# Sequence Changes in a Minibinder Against a PAS Fold-Containing Protein

The target is a PAS fold-containing protein from Promicromonosporaceae.

Target sequence: MPTGTTVSAEPSGLRSPRLVGSYRLDLASGLWTWSDAVYLLHGFEPHEVVPTTDLVLAHTHPEDRDDVRVALTAARAGGAFSSVHRVVTARRRELTVALVGSVRTGAETGPDEATGFFLDLTAAVAERARDRAAADIRAAATSRGVIEQAKGVLSVVYDVEIDGAFELMRTASNDHNVAVRELSRVIVDVAHRRDVDRRAALDLVLGGGRG

Starting binder sequence: DDSDEEILEELEELLEELDDDDSGSKIIKIVVDKMMNLGFSDEEAKEIQKEFFKKESKETTKDILKQLINIFIELLK

Predicted structure:
Amino acid sequence: MPTGTTVSAEPSGLRSPRLVGSYRLDLASGLWTWSDAVYLLHGFEPHEVVPTTDLVLAHTHPEDRDDVRVALTAARAGGAFSSVHRVVTARRRELTVALVGSVRTGAETGPDEATGFFLDLTAAVAERARDRAAADIRAAATSRGVIEQAKGVLSVVYDVEIDGAFELMRTASNDHNVAVRELSRVIVDVAHRRDVDRRAALDLVLGGGRG
Amino acid sequence: DDSDEEILEELEELLEELDDDDSGSKIIKIVVDKMMNLGFSDEEAKEIQKEFFKKESKETTKDILKQLINIFIELLK
Repeated sequence: MPTGTTVSAEPSGLRSPRLVGSYRLDLASGLWTWSDAVYLLHGFEPHEVVPTTDLVLAHTHPEDRDDVRVALTAARAGGAFSSVHRVVTARRRELTVALVGSVRTGAETGPDEATGFFLDLTAAVAERARDRAAADIRAAATSRGVIEQAKGVLSVVYDVEIDGAFELMRTASNDHNVAVRELSRVIVDVAHRRDVDRRAALDLVLGGGRG
Repeated sequence: DDSDEEILEELEELLEELDDDDSGSKIIKIVVDKMMNLGFSDEEAKEIQKEFFKKESKETTKDILKQLINIFIELLK
């Protein structure tokens, strides 16, 4: 393995091509036919196992199993079915997948076969979540920056550890019904003033009524 | 952003167009192209176009395409 010298065979920017693979399911027997990609998606080498509905459910995250079972049971009524659920692969990796399918009805036999795809949605779902979280993180980081500065100021002025400084802020925030971020701005502004006794000014900011 | 909203509108139109029996092969190609744009393996996506959809009935094809389009819409919302 060329570990430690080069990134192994994964290309940059497309490190994990998203797998999609086709299947057929014989509804009477519960036996599936998987393309190679569906084996790989579940963490198997092609044809390493005989794919059955029980195997599919065993590799479905426990919290999602009942939903998948319901979707596959509904397939027996005919028509289209789908599920978006978590797969726990044979290598203990968790993926988010879509299972899409349509049931073929034989002219003489009724609903007898489902066919469709598994799609690995893991990266797409993670990308959407990161975009939403990145916006939230930027807003929180702006607020956290001034809060951390205020904690540092109080830690130095009152000779307390950072957790103790934050407790002083939280108490004052509650007492004055003022958001911690707004209180933090005032604390930092006092710390930059050169014409005041900082301890006395901060005593007033934190509580006036503390003393 | 604008790109996602434009893509969503395109997918909604495609879903409506799918009821037209004459447009199946066009819609398959568009959906396969969207799969590749979403980062699915080009080789697997093209294999699906070439092998899966060629042998399936029109009814099965419409069912599967509706489900794929709806999944892509949900990913972008």

The structures described here, and every effect on binding attributed to a substitution, are the output of a structure prediction model; none has been measured in a laboratory.

## Helix 3 and the first turns of helix 4

The first round takes the starting design as the parent sequence and substitutes E to Y at position 44, on binder helix 3, and D to N at position 63, on helix 4. The pair is predicted to improve binding and is carried forward. E44 only grazes the target's V20, whereas Y44 lies against L19, V20 and A37. N63 keeps the hydrogen bond to the target's S102 and the contact with A80. Binder residue I71, itself unchanged, also gains contact with A98. A plausible reading is that the larger aromatic ring covers a nonpolar patch that glutamate left open, although the two substitutions are not separated.

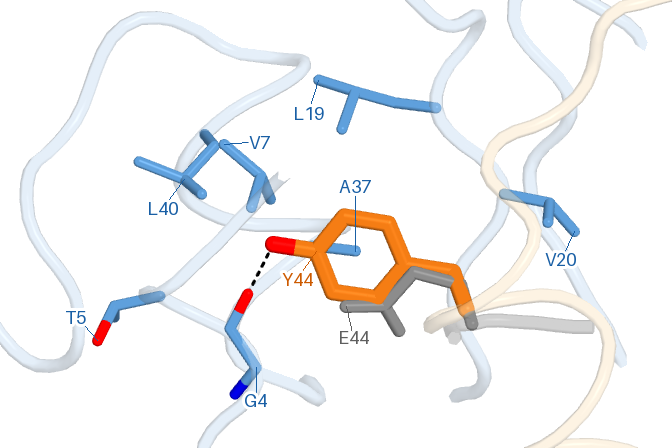
Close-up of E44Y, with the old side chain in gray, the new one in orange and target residues, including L19, V20 and A37, in blue. Here and below, any dashes link polar atoms that lie close in one sampled model; a bond that most other predictions lack is treated as absent in the text.

The next round substitutes E to A at position 43 and E to V at position 51, both on helix 3. Together they are predicted to be deleterious, and the parent sequence stays as it was. Position 43 has no lasting contact with the target before or after. V51 gains contact with the target's F117, while the neighboring binder residue F52 loses G116. These modest shifts do not clearly explain the result.

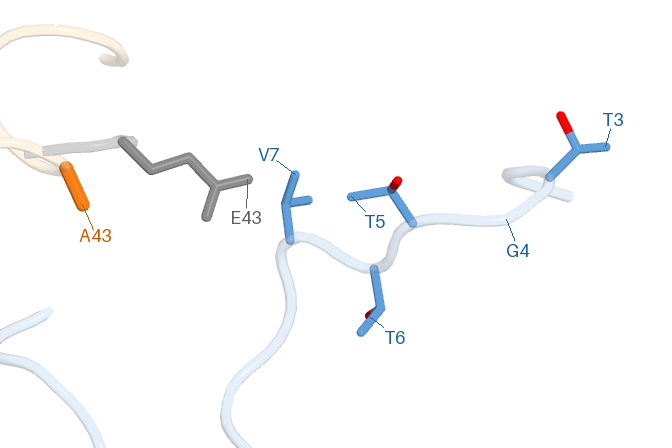
Close-up of E43A, with target residues T3, G4, T5, T6 and V7 drawn.

Still on helix 3, the following round substitutes F to L at position 52, together with N to E at position 70 on helix 4. The combination is predicted to be beneficial and becomes the new parent sequence. F52 touches the target's T115, G116 and F117; L52 keeps only F117. Around it, binder residue E51 now reaches S22 and F117, and T60 reaches S102. There are losses too: the backbone hydrogen bonds from G39 and S41 to the target's R18, and the contact between F40 and L19. Position 70 does not touch the target in either form. The smaller leucine may leave room for E51 to settle against the target, but this is an inference.

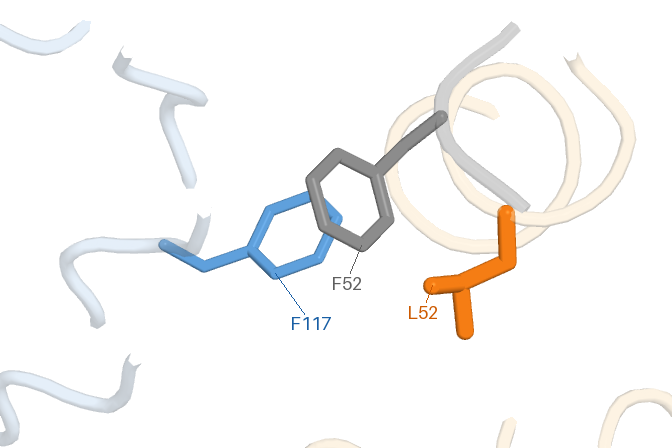
Close-up of F52L, the old binder laid onto the new pose, with target residue F117 drawn.

## The middle of helix 4 and the loop at F40

One round substitutes E to R at position 51 on helix 3 and L to A at position 68 on helix 4. It is predicted to impair binding severely, and the model no longer places the binder with confidence, so the parent sequence is kept. In that parent, E51 lies against the target's S22 and F117, and L68 against V100 and L119. Alanine is probably too small to fill the space leucine occupies, though the reversed charge at position 51 could contribute as much.

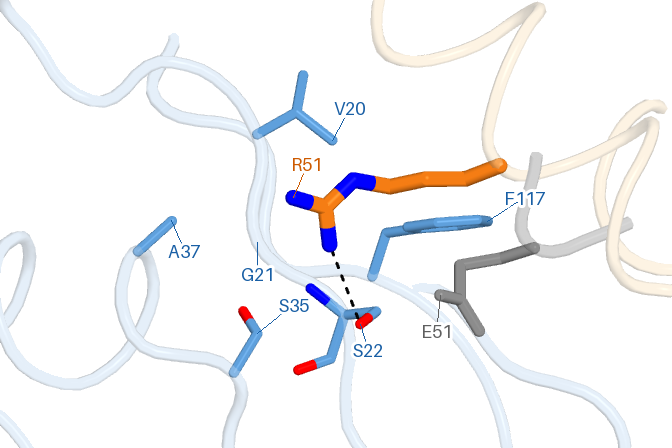
Close-up of E51R, with target residues including S22, S35 and F117 drawn.

Another round substitutes F to E at position 40, in the loop before helix 3, and E to I at position 56, in the loop before helix 4. The outcome is again predicted to be strongly deleterious, without a dependable placement, and neither change is kept. In the parent sequence F40 sits against the target's R18, V20, L119 and L121, while E56 makes only marginal contact with T115. The likeliest reason is that a charged glutamate is poorly suited to a surface formed largely by V20, L119 and L121.

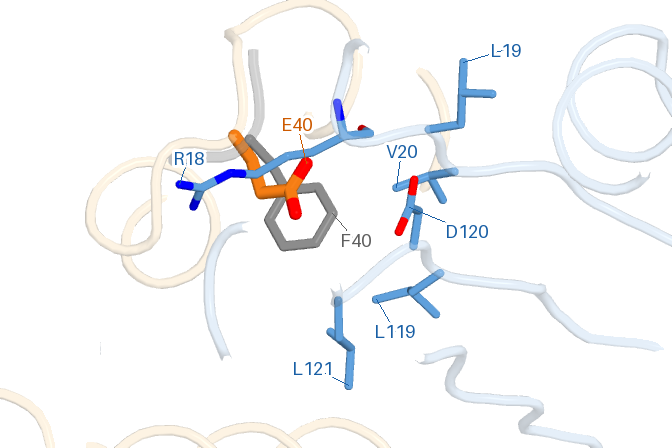
Close-up of F40E, the variant laid onto the earlier design's pose, with target residues R18, L19, V20, L119, D120 and L121 drawn.

The round after that substitutes M to L at position 35 on helix 2, and I to L at position 64 and L to F at position 68 on helix 4. This trio is predicted to be highly deleterious, and the parent sequence is unchanged. L35 loses its predecessor's slight contact with the target's V20 and L119. L64 gives up F117, and F68 exchanges V100 for F117 while keeping L119. Binder residues F40, Y44 and E47 pick up new contacts, yet the salt bridge between the binder's D4 and the target's R128 disappears, as does the backbone hydrogen bond from L38 to R18. Losing that pairing of opposite charges may explain part of the drop.

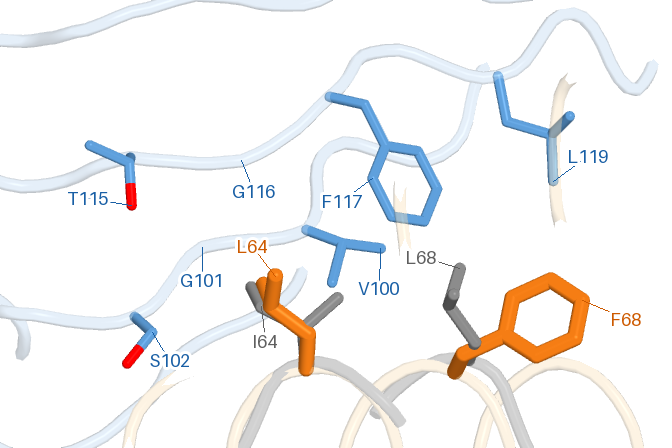
Close-up of I64L and L68F, with target residues including V100, F117 and L119 drawn.

## Helix 2 and its neighbors

Here the substitutions are L to I at position 38 on helix 2, K to F at position 55 in the loop before helix 4, and K to Q at position 77 at the C-terminal end. Their combined effect is predicted to be neutral, and the parent sequence is retained. I38 loses the backbone hydrogen bond to the target's R18 and merely brushes A124 and R128. F55 gains G116 and F117, Q77 lightly meets R132, and the side chain of Y44 now hydrogen-bonds to the backbone of L19 and D120. Against this, F40 drops R18 and V20 for A124, and I48 drops F117. Gains and losses may simply offset one another.

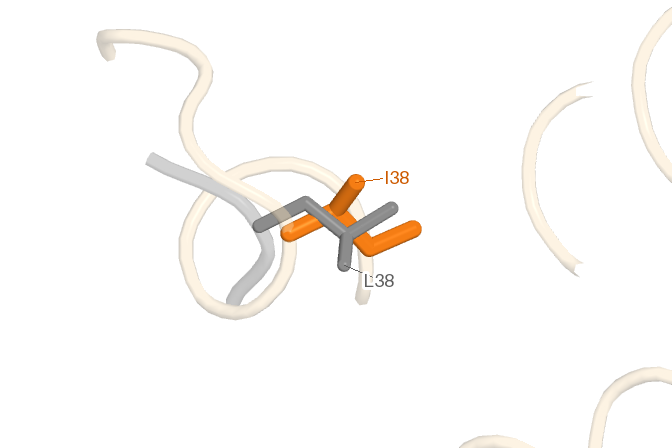
Close-up of L38I, the old binder laid onto the new pose, with no target residue close enough to be drawn.

The next substitutions are M to I at position 35 on helix 2 and I to M at position 48 on helix 3. They are predicted to impair binding, and the parent sequence carries on. I35 keeps only a faint contact with the target's L119, while M48 still covers V20 and F117. The larger differences lie elsewhere: E51 loses S22, and I64 loses V100 and S102, with only a new contact between L76 and R128 in return. Those losses are consistent with the result, but do not show which substitution matters.

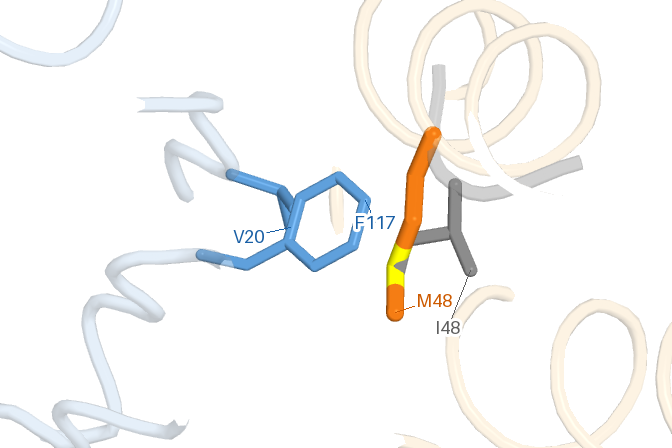
Close-up of I48M, with target residues V20 and F117 drawn.

## Helix 3 facing S22 and F117

This round substitutes E to L at position 47 and L to F at position 52, both on helix 3. The pair is predicted to be deleterious and is not carried forward. F52 recovers the contacts with the target's T115 and G116 and keeps F117, and F40 regains L19. However, E51 loses S22 and F117, T60 loses S102, and the hydrogen bond from E47 to S22 vanishes. Leucine's side chain cannot form such a bond, which probably contributes. The broader contact of phenylalanine at position 52 does not rescue the combination.

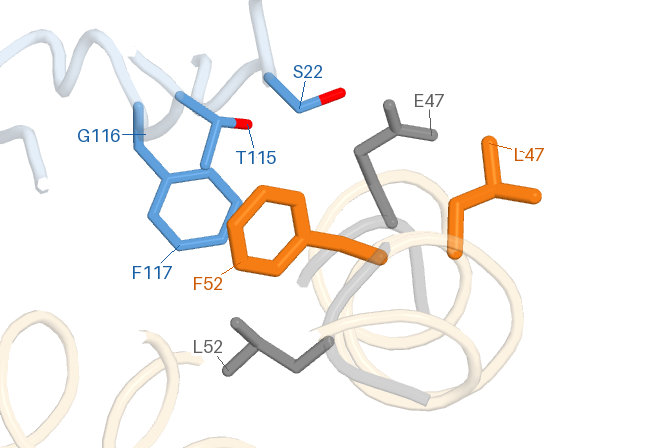
Close-up of L52F and E47L, the old binder laid onto the new pose, with target residues S22, T115, G116 and F117 drawn.

## Helix 4 facing V84 and A98

On helix 4, E to D at position 59, T to M at position 60 and I to Q at position 71 are now introduced together. They are predicted to be severely deleterious, and the parent sequence remains in place. D59 loses a slight contact with the target's S102, while M60 keeps S102 and adds V103 and R104. Q71 retains A98 but loses V84, and I64 no longer meets V100. Polar glutamine is presumably a poor match for the nonpolar pair V84 and A98, although its share of the effect is not isolated.

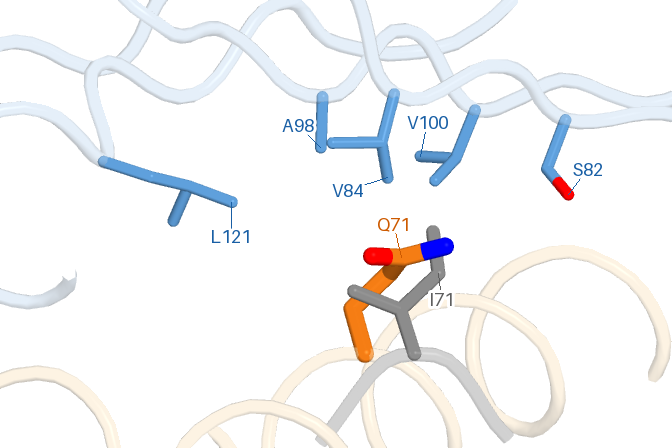
Close-up of I71Q, with target residues S82, V84, A98, V100 and L121 drawn.

A different pair follows: L to Y at position 38 on helix 2 and E to S at position 56 in the loop before helix 4. It, too, is predicted to impair binding by a wide margin, and the parent sequence persists. Y38 preserves the backbone hydrogen bond to the target's R18, and S56 gives up only a marginal contact with T115. Contacts are lost farther away, between E51 and S22, F72 and L119, and L75 and A124. Why these changes should have so large an effect is not evident from the contacts.

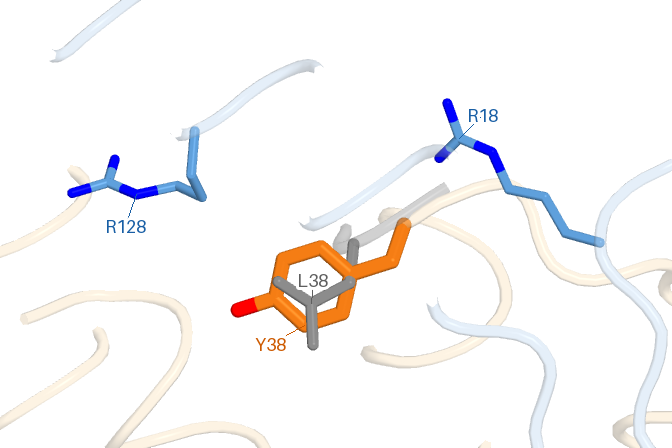
Close-up of L38Y, with target residues R18 and R128 drawn.

The next round combines S to T at position 3, in the N-terminal loop, Y to D at position 44 on helix 3, and I to V at position 71 on helix 4. It is predicted to improve binding, and all these substitutions enter the parent sequence. D44 gives up the tyrosine's contact with the target's P17 but keeps L19 and V20, forms a salt bridge with R18, and hydrogen-bonds through its side chain to the backbone of L19 and V20. V71 maintains contact with V84 and A98, while position 3 stays clear of the target. Elsewhere E43 gains R18, whereas T60 loses S102. The attraction between aspartate and arginine offers a reasonable explanation, but charge alone is not enough: the original E44 is also acidic and makes no such salt bridge.

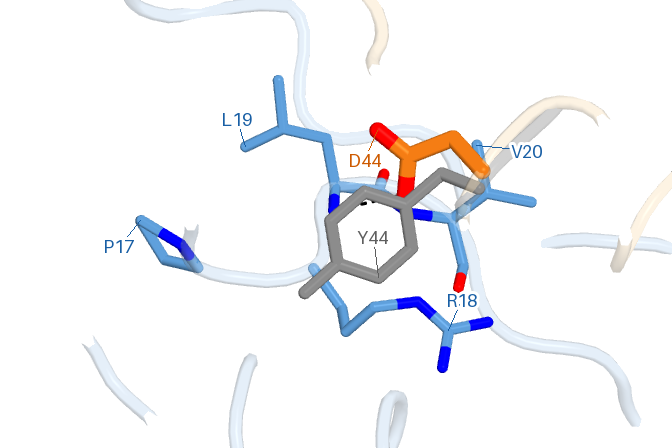
Close-up of Y44D, with target residues P17, R18, L19 and V20 drawn.

## The edges of the interface

With this parent sequence, D to N at position 4 on helix 1, L to I at position 52 on helix 3 and L to I at position 68 on helix 4 are tested together. The set is predicted to be deleterious and is left out. N4 merely skims the target's R128, I52 keeps F117, and I68 keeps L119 but loses V100. New backbone hydrogen bonds from L76 to R128 and K77 to R132 do not compensate. Uncharged asparagine cannot maintain the salt bridge of D4, a likely contributor.

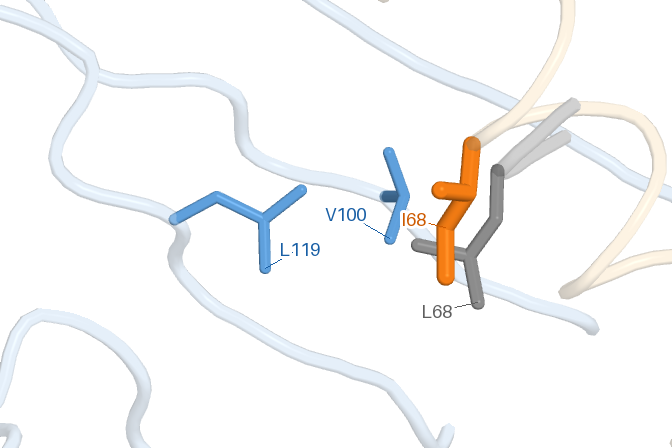
Close-up of L68I, with target residues V100 and L119 drawn.

L to I at position 38 on helix 2 then returns, this time with I to K at position 73 on helix 4. The pair is predicted to be strongly deleterious, and the parent sequence does not change. I38 keeps a weak contact with the target's A124 but loses R128, and position 73 has no lasting contact in either form. F72 loses L119, while K77 gains a backbone hydrogen bond to R132. The contacts do not account for the size of the effect, especially as L38I was part of a neutral combination earlier.

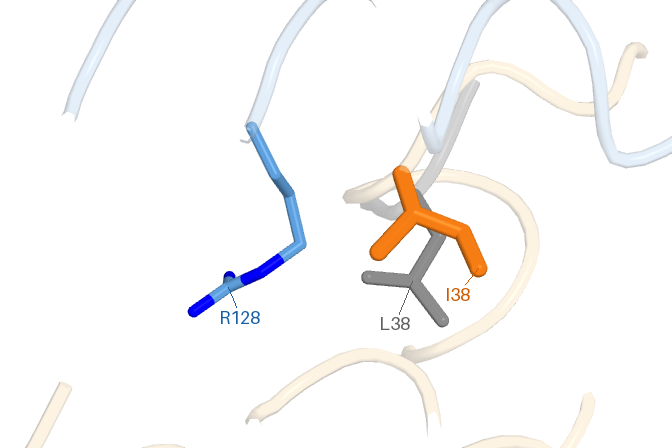
Close-up of L38I, with target residue R128 drawn.

A further round substitutes D to L at position 2 in the N-terminal loop, E to D at position 43 on helix 3 and Q to A at position 67 on helix 4. It is predicted to impair binding, and the parent sequence stands. Position 2 remains out of contact, and D43 keeps the target's R18 while adding a backbone hydrogen bond to it. A67 retains V100 but loses A80, F81 and S82, including the hydrogen bond to S82. The D4 salt bridge with R128 is lost as well. Alanine's short nonpolar side chain cannot replace the glutamine's hydrogen bond, which probably accounts for some of the decline.

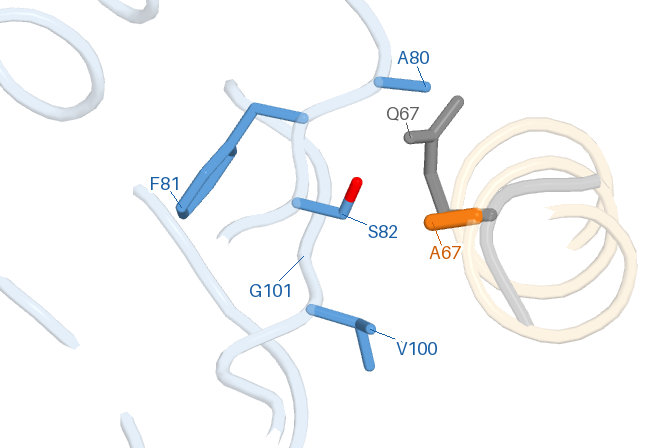
Close-up of Q67A, with target residues A80, F81, S82, V100 and G101 drawn.

## The assembled interface

The best design overall is therefore the parent sequence left after this round. It differs from the starting design by S3T, E44D, F52L, D63N, N70E and I71V, and is predicted to bind far better, with a confidently modelled interface.

Final binder sequence: DDTDEEILEELEELLEELDDDDSGSKIIKIVVDKMMNLGFSDEDAKEIQKELFKKESKETTKNILKQLIEVFIELLK

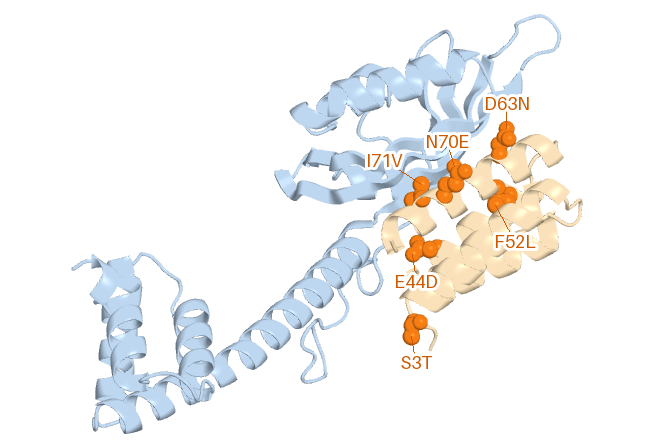
The whole final complex, with the target in pale blue, the binder in pale orange and the side chains that differ from the start as orange spheres.

## What this target favors in a binder

The predictions favor a nonpolar center bordered by well-placed polar and acidic groups. In the loop before helix 3, F40 covers the target's L19, V20, L119 and L121, and glutamate there is best avoided. On helix 3, I48 and L52 address F117. Leucine at position 52 is preferred over phenylalanine or isoleucine, though always in combination with other changes. On helix 4, L68 suits V100 and L119; alanine, phenylalanine and isoleucine all appear in combinations that fare worse. Position 71 accepts isoleucine or valine against V84 and A98, while glutamine looks unfavorable.

The target's R18 favors acidic partners. D44 and E47 form salt bridges with it, and E43 lies against it. E47 also hydrogen-bonds to S22, and E51 contacts S22 and F117, so nonpolar or basic replacements on this face carry risk. At the other edge, D4 pairs with R128, and rounds that lose this salt bridge are predicted to fare worse. Polar side chains also have a place on helix 4, where N63 hydrogen-bonds to S102 and Q67 to S82.

Most of these lessons come from substitutions made together, so the individual contributions remain uncertain. Position 38 is the least settled: isoleucine appears in both a neutral and a strongly deleterious combination, and tyrosine in another strongly deleterious one. The safest course the predictions suggest is to preserve the nonpolar center, keep acids facing R18 and R128, and avoid placing charge against the surface around V20, L119 and L121.